# Substitutions in an antibody Fv against HycH

A lone cysteine sits among the charged, polar and hydrophobic side chains of a mostly helical patch on HycH, a formate hydrogenlyase maturation protein from Pseudomonadota. This protein was the target for a series of antibody Fv variants. All structures were computed, so every effect on binding is a prediction rather than a measurement.

Target sequence: MDRYSQYSQPVVLFYALNQKFVDSDEDVPEQSQQVMYYSLAIGHHVGVIDCFKPILQCTYEQYKQWLDKLPESESKRKLAGLIKFGEIMIDVTHINGLALILSKNRPHFSDQECEWTDILMANFAAIQKEPAMYLMVKRKG

Starting Fv: VH: QVQLQESGPGLVKPSQTLSLTCSFSGFSISTSRSGFGWIRQPSGKGLEWLAHIISSGEIYYNPSLKSRLTISKDTSKNQVSLKITSVTAADTAVYFCAHLSLSYLIFEYWGQGTLVTVSS VL: DIQMTQSTSSLSASVGDRVTITCRASQSILDHLNWYQQKPGKAVKLLIYYASNLASGVPSRFSGSGSGTDYTLTISSLQQEDFATYFCQQSVVADSTFGQGTKLEIK

Here is the predicted structure of the unmutated complex.
């Protein structure tokens, strides 16, 4: 009924996607229903992504507070790109630096941020195994 | 000084439920950014992670054993418990509890272990 | 799931030797590799976390190195108290897995 109450404040949504095209007909891993290997995953598809369940959701304020706990680095700058551009893509070229900065700073995180870190680590490991996977991070509201 | 002590039945018959308890001293299991886990080691074999529970209440189970495992904590007794249902001889092992203070995936402090034998 | 392999199950060495123990992951684990020491009748001890960081109270003769899939634990000058079994463990995902162990024996 009340569409306005759904977005009382901005949110950040993480999606796990696959760059492989449907014409390859490869088997889709069953470990995540949000990862659509036969979906059209070249870059982002704004309308299509809205049909997927995110792997991680937080408020925009929570995202900024999380980032503030990280030291300055290329990896922090990558995550801060969400603030500047409203969306970012995290692929196999980014995950080594991101994994390191998150794990080394984990002692400073809240319990919620630790849980989000674990979700991301699982997806980083999946991207190492399947480099056509990537994460799309979007701000909404 | 963090200290962990496992307590278990020693001997369990096949098909029964194995119950283990880990008691903590020098540390409150209510402390934030911490976790508690169980690892086992069959005789002459390596270590196998079973389960852990973190301060938020989130629980993680070894997928190969998940249907038989239950981990819980009792903050009033300062204890963490593990149950394994429908045990077989393959569940004979030394069972360790551990505290995860650096990261909930790094087992920083371990108990001495308790041997559980599954036999008729 | 991520398999951790320690190709050497048993290794003999003398006091004063430099000892290297290896561990291989089935996929990259992003330096999330930890080393543990187990002695009979004693609690398991964490030695190294995140590939190369010494845990509290661990002697400086222990060091860790490696990246990607290949990691090593080095003991620069073996002491009598270092005879034990050594396990590697990946902590990149919650479904944590251990290597089979490498037993270090005196001889």
């Amino acid at each position: 009924m009340d569409r306005y109450s759904q977005y009382s404040q901005p949110v950040v949504l993480f999606y796990a996607l696959n760059q492989k095209f449907v014409d390859s007909d490869e088997d889709v891993p069953e470990q995540s229903q949000q990862v659509m290997y036969y979906s059209l995953a070249i870059g982002h598809h704004v309308g299509v992504i809205d049909c997927f369940k995110p792997i991680l959701q937080c408020t925009y304020e929570q995202y900024k507070q999380w980032l503030d706990k990280l030291p300055e680095s290329e990896s922090k700058r990558k995550l801060a790109g969400l603030i500047k551009f409203g969306e970012i893509m995290i692929d196999v070229t980014h995950i080594n630096g991101l994994a390191l900065i998150l794990s080394k700073n984990r002692p400073h995180f809240s319990d919620q941020e630790c849980e989000w870190t674990d979700i991301l680590m699982a997806n980083f490991a999946a991207i190492q195994k399947e480099p056509a996977m990537y994460l799309m991070v979007k701000r909404k509201g | 000084q963090v200290q962990l002590q496992e307590s278990g039945p020693g001997l369990v018959k096949p098909s029964q439920t194995l119950s283990l308890t880990c008691s903590f001293s020098g540390f409150s299991i209510s402390t934030s950014r911490s976790g508690f886990g169980w690892i086992r080691q069959p005789s002459g074999k390596g270590l196998e992670w079973l389960a852990h529970i973190i301060s938020s209440g989130e629980i993680y189970y070894n997928p190969s054993l998940k249907s038989r495992l239950t981990i819980s904590k009792d903050t009033s007794k300062n204890q963490v418990s593990l149950k394994i249902t429908s045990v077989t001889a393959a569940d004979t092992a030394v069972y360790f509890c551990a505290h995860l203070s650096l990261s909930y995936l790094i087992f920083e402090y371990w108990g001495q272990g308790t041997l559980v034998t599954v036999s008729s | 799931d991520i398999q951790m392999t320690q190709s050497t199950s048993s290794l003999s060495a003398s006091v004063g030797d430099r000892v290297t123990i290896t561990c291989r992951a089935s996929q990259s684990i992003l330096d999330h590799l930890n080393w543990y020491q187990q002695k009979p009748g004693k609690a398991v001890k964490l030695l190294i976390y995140y590939a190369s960081n010494l845990a509290s109270g661990v002697p400086s003769r222990f060091s860790g190195s490696g990246s990607g899939t290949d990691y090593t634990l080095t003991i620069s000058s073996l002491q009598q108290e270092d005879f034990a079994t050594y396990f590697c463990q990946q902590s990149v995902v919650a479904d944590s897995t251990f290597g089979q162990g490498t037993k270090l024996e005196i001889k």

Antibody residues are labelled VH or VL and numbered sequentially along each chain. Each trial was built on, and compared with, the parent sequence, meaning the best design up to that point.

## Trial 1: VL V92Y

VL V92Y came out behind the starting Fv in the prediction. It replaced a small branched side chain in CDR-L3 with a large aromatic one. Neither antibody could be placed reliably on HycH, so no contacts explain the result. The parent sequence was unchanged.

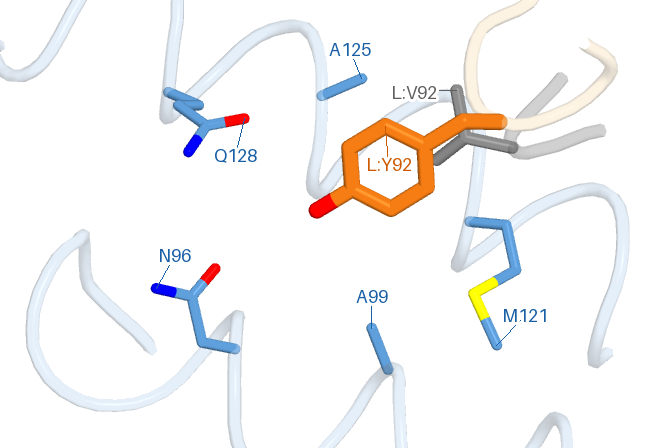
VL V92Y is shown with the old side chain in gray, the new one in orange, and target N96, A99, M121, A125 and Q128 in blue. Dashes in these pictures mark polar contacts in a single prediction; the discussion ignores those that don't recur across predictions.

## Trial 2: VH S56T + VL S28Y

VH S56T + VL S28Y underperformed in silico and was dropped. The pair added a methyl group in CDR-H2 and a phenol ring in CDR-L1. The binding geometry remained uncertain, and the effects of the two substitutions could not be separated.

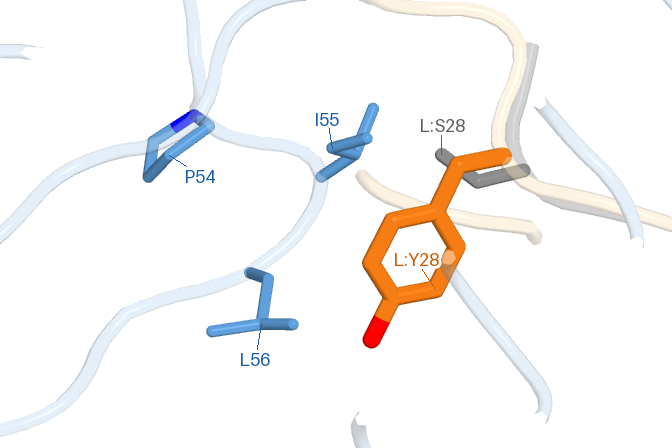
VL S28Y is shown with target P54, I55 and L56, with the old binder laid onto the new pose.

## Trial 3: VH I54Y

VH I54Y was predicted to stabilize the complex greatly. With isoleucine at this CDR-H2 position, the Fv had no well-defined placement. With tyrosine it had one, in which the ring lay against target E115 and D118 and the residue hydrogen-bonded to D118.

Tyrosine plausibly suits this acidic stretch of helix because it combines a broad packing surface with a hydroxyl that can donate to a carboxylate. The variant became the parent sequence.

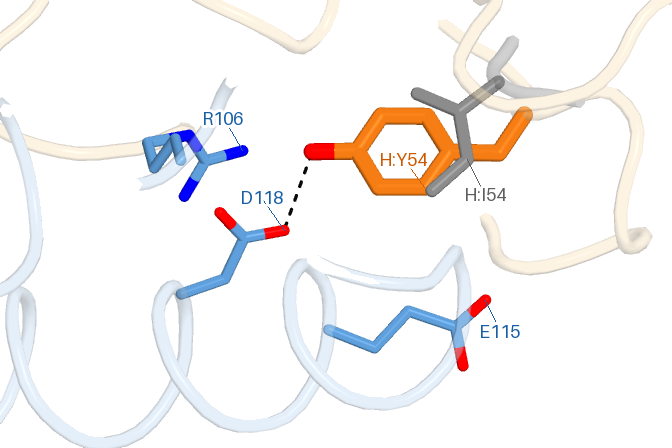
VH I54Y is shown with target R106, E115 and D118.

## Trial 4: VL V92Y

With VL V92Y on the new parent sequence, the modelled interaction got much weaker. Valine had only grazed target M121, whereas tyrosine rested against A99, M121 and A125. Elsewhere, however, VH Y60 lost its hydrogen bond to target D118. Making room for the ring may have disturbed the VH side of the interface, at a cost greater than the new packing repaid. Valine stayed.

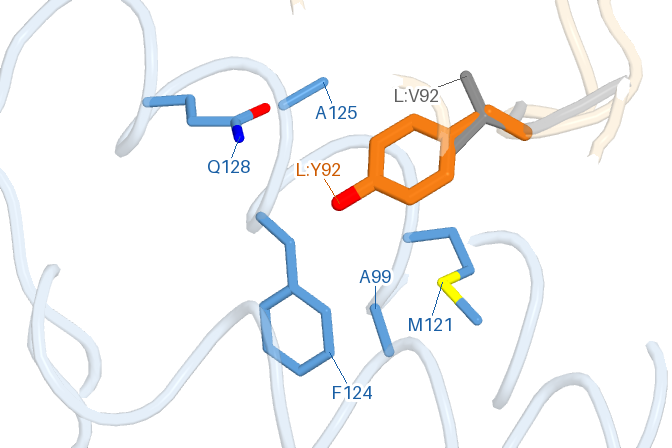
VL V92Y is shown with target A99, M121, F124, A125 and Q128.

## Trial 5: VH L105P

VH L105P fell far behind in the prediction and was discarded. The CDR-H3 leucine had leaned on target R106, while proline made no lasting contact. VH Y54 also lost its packing on target E115 and its hydrogen bond to D118.

VH R33 exchanged a backbone hydrogen bond to target D111 for a salt bridge, and VL S28 gained hydrogen bonding and packing with target Q128, but these did not compensate. Proline restricts the backbone, so it may have reshaped the loop.

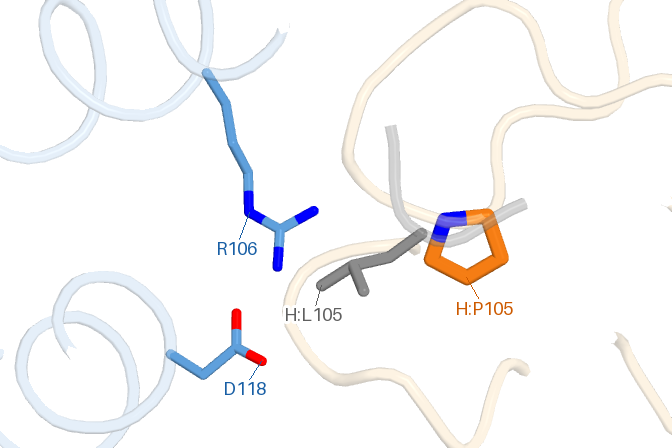
VH L105P is shown with target R106 and D118.

## Trial 6: VH Y54F

VH Y54F was predicted to destabilize the complex severely. Tyrosine had packed against target E115 and D118 and hydrogen-bonded to the latter, but with phenylalanine the Fv had no dependable placement. Only the hydroxyl distinguishes these residues, which suggests that a bare ring was not enough beside the two acids. Tyrosine was retained.

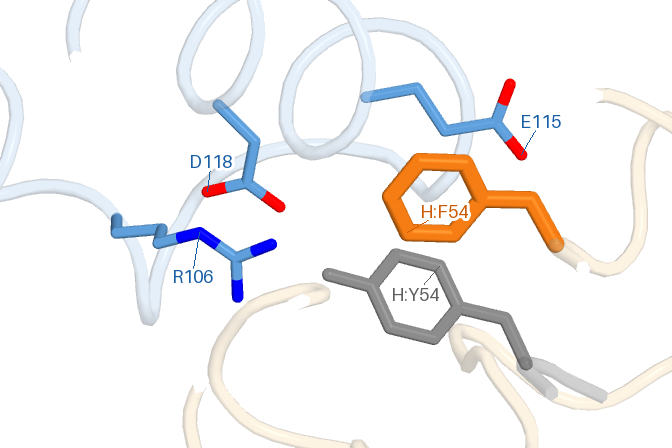
VH Y54F is shown with target R106, E115 and D118.

## Trial 7: VH Y60K

VH Y60K underperformed by a wide margin in silico. This CDR-H2 tyrosine had both touched and hydrogen-bonded to target D118. Lysine found no consistent partner, and VL Y50 lost contact with target K104. A positive charge might seem a natural match for aspartate, but a flexible lysine apparently could not replace a hydroxyl held in position by a ring. The substitution was dropped.

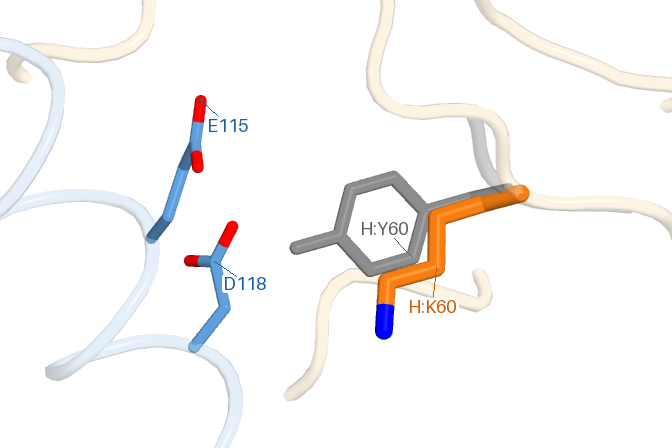
VH Y60K is shown with target E115 and D118.

## Trial 8: VH S32G + VH L102F

The modelled interaction became far weaker with VH S32G + VH L102F. In the parent sequence, VH S32 in CDR-H1 brushed target D111, while VH L102 in CDR-H3 sat against the target cysteine, C114, and hydrogen-bonded through its backbone to R106. The variant could not be positioned with confidence. Glycine may have loosened its loop, or phenylalanine may have been too bulky. Neither was kept.

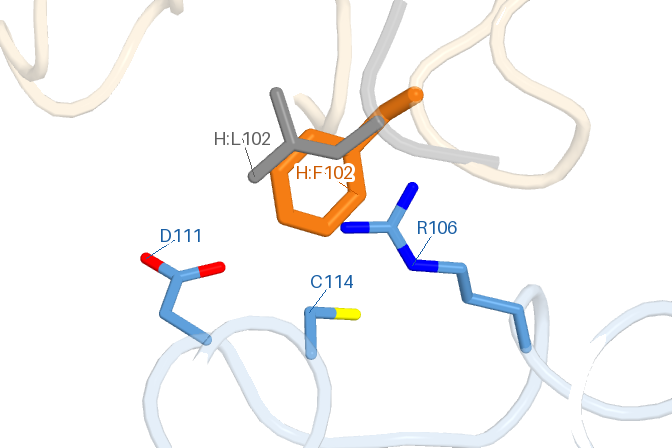
VH L102F is shown with target R106, D111 and C114.

## Trial 9: VH Y54K + VL H32L

VH Y54K + VL H32L came out far behind in the prediction and was set aside. It removed both the tyrosine facing target E115 and D118 and a CDR-L1 histidine that had packed against and hydrogen-bonded to target S103. No reliable arrangement remained. Lysine lacks the ring, and leucine's side chain cannot hydrogen-bond, so either change could have been responsible.

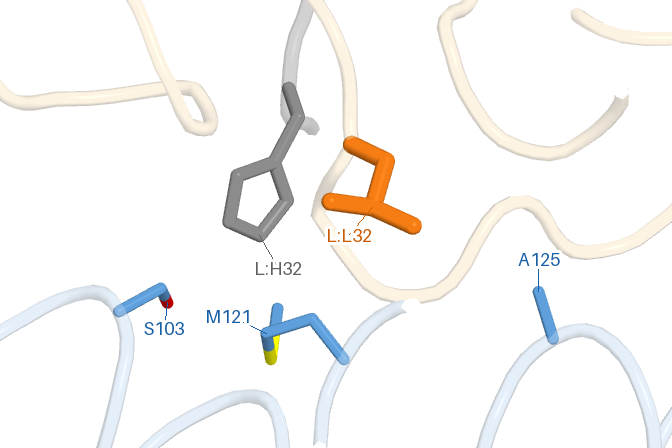
VL H32L is shown with target S103, M121 and A125.

## Trial 10: VH S56A + VL Y50D

Together, VH S56A + VL Y50D were predicted to destabilize the complex greatly. VH S56 had hydrogen-bonded to target E115, and VL Y50 in CDR-L2 had rested on target K104. Without the serine hydroxyl and the tyrosine ring, the Fv's placement became uncertain. This trial could not apportion the loss between them, and the parent sequence stood.

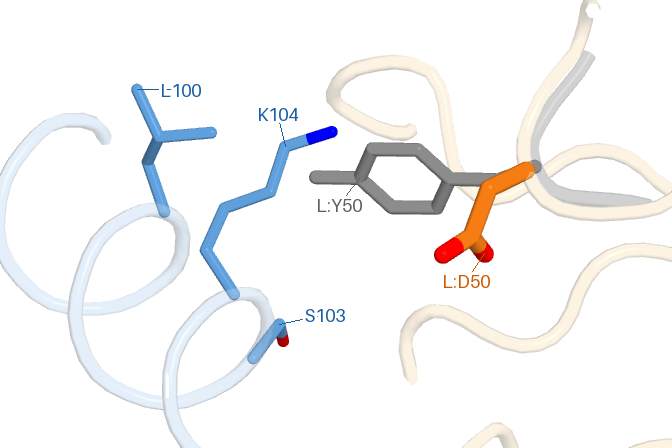
VL Y50D is shown with target L100, S103 and K104.

## Trial 11: VL S28R

In silico, VL S28R heavily underperformed the parent sequence. Serine had made a backbone hydrogen bond to target Q128, and the arginine variant had no trustworthy pose. Arginine could in principle make the same backbone bond, so that contact alone does not explain the result, though its bulk or charge may have fitted poorly. Serine stayed.

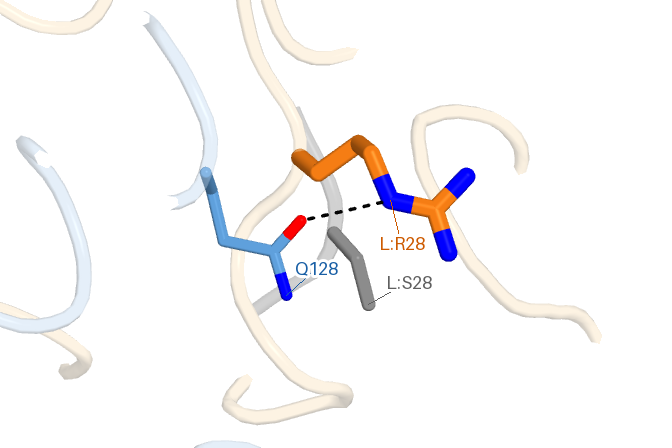
VL S28R is shown with target Q128.

## Trial 12: VL Y50R

VL Y50R made the modelled interaction much weaker and was not kept. Tyrosine's packing on target K104 gave way to a hydrogen bond from arginine to the backbone of target S103, and the Fv shifted. VL Q27 lost its hydrogen bond to the backbone of target A125, VL S28 its backbone bond to target Q128, and VL L30 its contact with target N96. The new bond appears to have come at the expense of CDR-L1's fit.

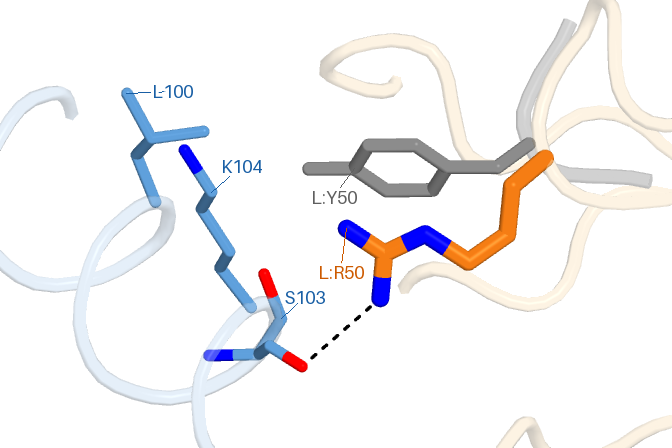
VL Y50R is shown with target L100, S103 and K104.

## Trial 13: VH E58R + VL Y50D

VH E58R + VL Y50D came out ahead in the prediction. VH E58 in CDR-H2 had pressed against target E115, bringing negative charges together. Arginine preserved the packing and removed that mismatch, although no salt bridge was seen. VL D50 gave up the contact with target K104 and formed no stable replacement.

Relief of repulsion is a plausible explanation, but neither substitution was tested alone. Since VL Y50D also appeared in trial 10, the accompanying change evidently mattered. Both substitutions entered the parent sequence.

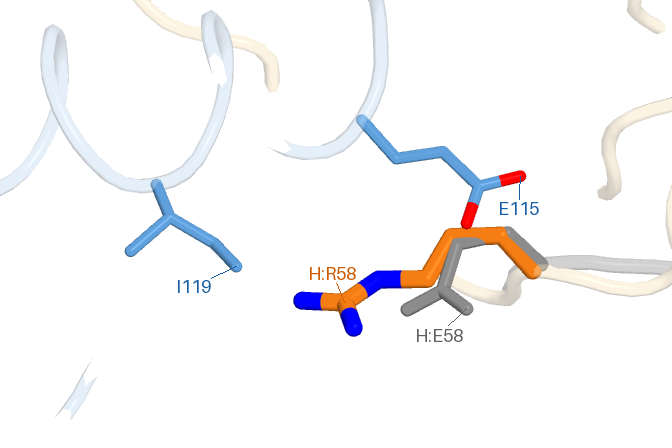
VH E58R is shown with target E115 and I119.

## Trial 14: VH S103I

VH S103I was predicted to destabilize the complex substantially. Both serine and isoleucine at this CDR-H3 position touched target P107, but in the variant VH R33 and VH Y104 no longer packed against that proline. The larger, branched side chain probably crowded its neighbours off a shared surface. Serine was retained.

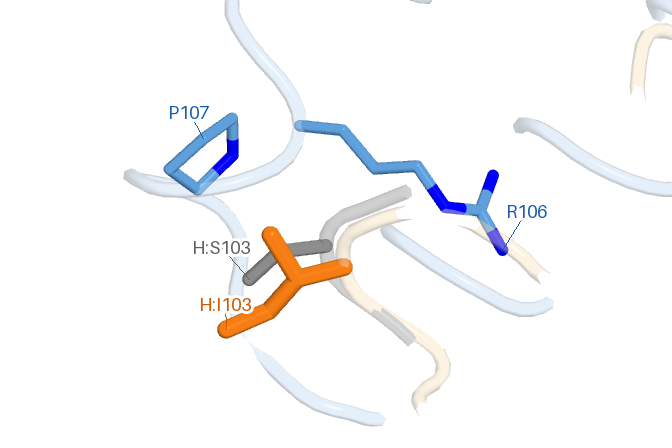
VH S103I is shown with target R106 and P107.

## Trial 15: VH L102R

With VH L102R, the modelled interaction got far weaker. Leucine had provided packing on target C114 and a backbone hydrogen bond to R106, whereas arginine left the binding geometry unresolved. A long, positive side chain may fit poorly beside a cysteine and another arginine. Excess size would also be consistent with the phenylalanine of trial 8, although that change was not isolated. Leucine stayed.

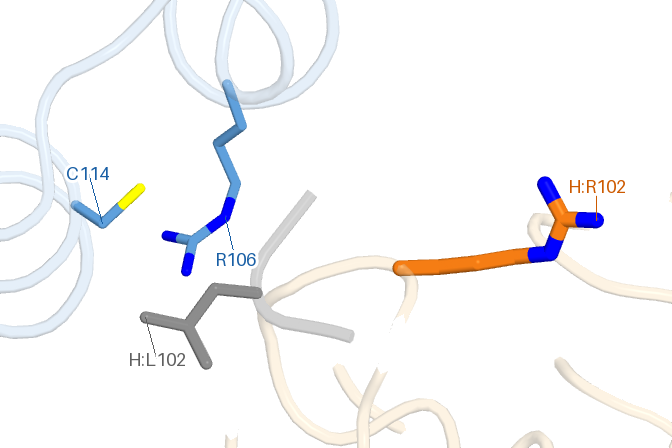
VH L102R is shown with target R106 and C114, with the variant laid onto the earlier design's pose.

## Trial 16: VL V92Y

VL V92Y outperformed the parent sequence in silico and was kept. As in trial 4, valine's glancing contact with target M121 became tyrosine packing across the nonpolar A99, M121 and A125. This time VH Y60 held its hydrogen bond to target D118, while VL Q27 gained contact with target K129 and VL L30 with target L100.

The parent sequences of the two trials differed only by VH E58R + VL Y50D. That pair may have let the Fv accommodate the ring without straining other contacts, a reminder that a substitution's effect depends on its background.

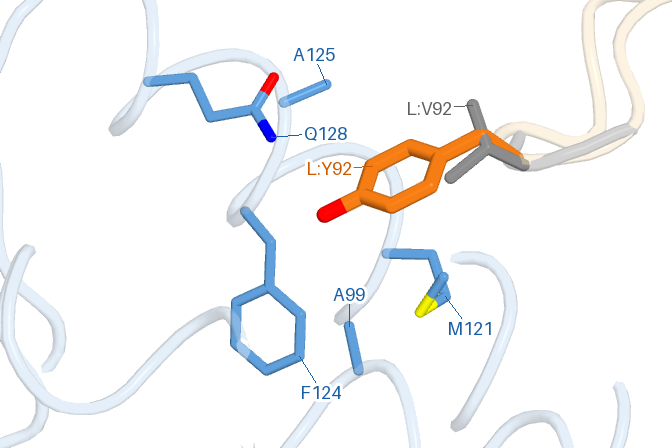
VL V92Y is shown with target A99, M121, F124, A125 and Q128.

## The final design

The best design overall carried VH I54Y + VH E58R + VL Y50D + VL V92Y. It came out far ahead of the start in the prediction, with a confidently modelled interface.

Final Fv: VH: QVQLQESGPGLVKPSQTLSLTCSFSGFSISTSRSGFGWIRQPSGKGLEWLAHIYSSGRIYYNPSLKSRLTISKDTSKNQVSLKITSVTAADTAVYFCAHLSLSYLIFEYWGQGTLVTVSS VL: DIQMTQSTSSLSASVGDRVTITCRASQSILDHLNWYQQKPGKAVKLLIYDASNLASGVPSRFSGSGSGTDYTLTISSLQQEDFATYFCQQSYVADSTFGQGTKLEIK

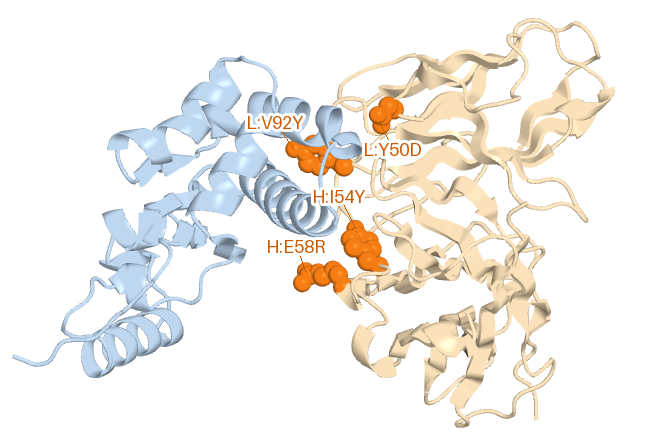
The whole final complex is shown with the target in pale blue, the binder in pale orange, and side chains that differ from the start as orange spheres.

## What HycH wants from a binder

At target E115 and D118, the predictions favor hydroxyl-bearing side chains: tyrosines at VH 54 and VH 60 and, less certainly, serine at VH 56. They also favor arginine over glutamate at VH 58, at least when paired with VL D50.

From target R106 to C114, they favor a closely fitted CDR-H3, with leucines at VH 102 and VH 105 and a small residue at VH 103. This appears to leave room for VH Y104 and VH R33 against target P107, with that arginine also hydrogen-bonding to the target backbone.

Over target A99, M121 and A125, tyrosine at VL 92 was favored only once VH E58R + VL Y50D was present. VL Q27, S28, L30 and H32 supplied most of the remaining modelled contacts on that side.

The predictions argue against removing the hydroxyl at VH 54, placing proline at VH 105, or adding bulk at VH 102 and VH 103. They also disfavor lysine at VH 60 and arginine at VL 28 or VL 50. Above all, they favor new contacts that leave the hydrogen bonds to target D118 intact.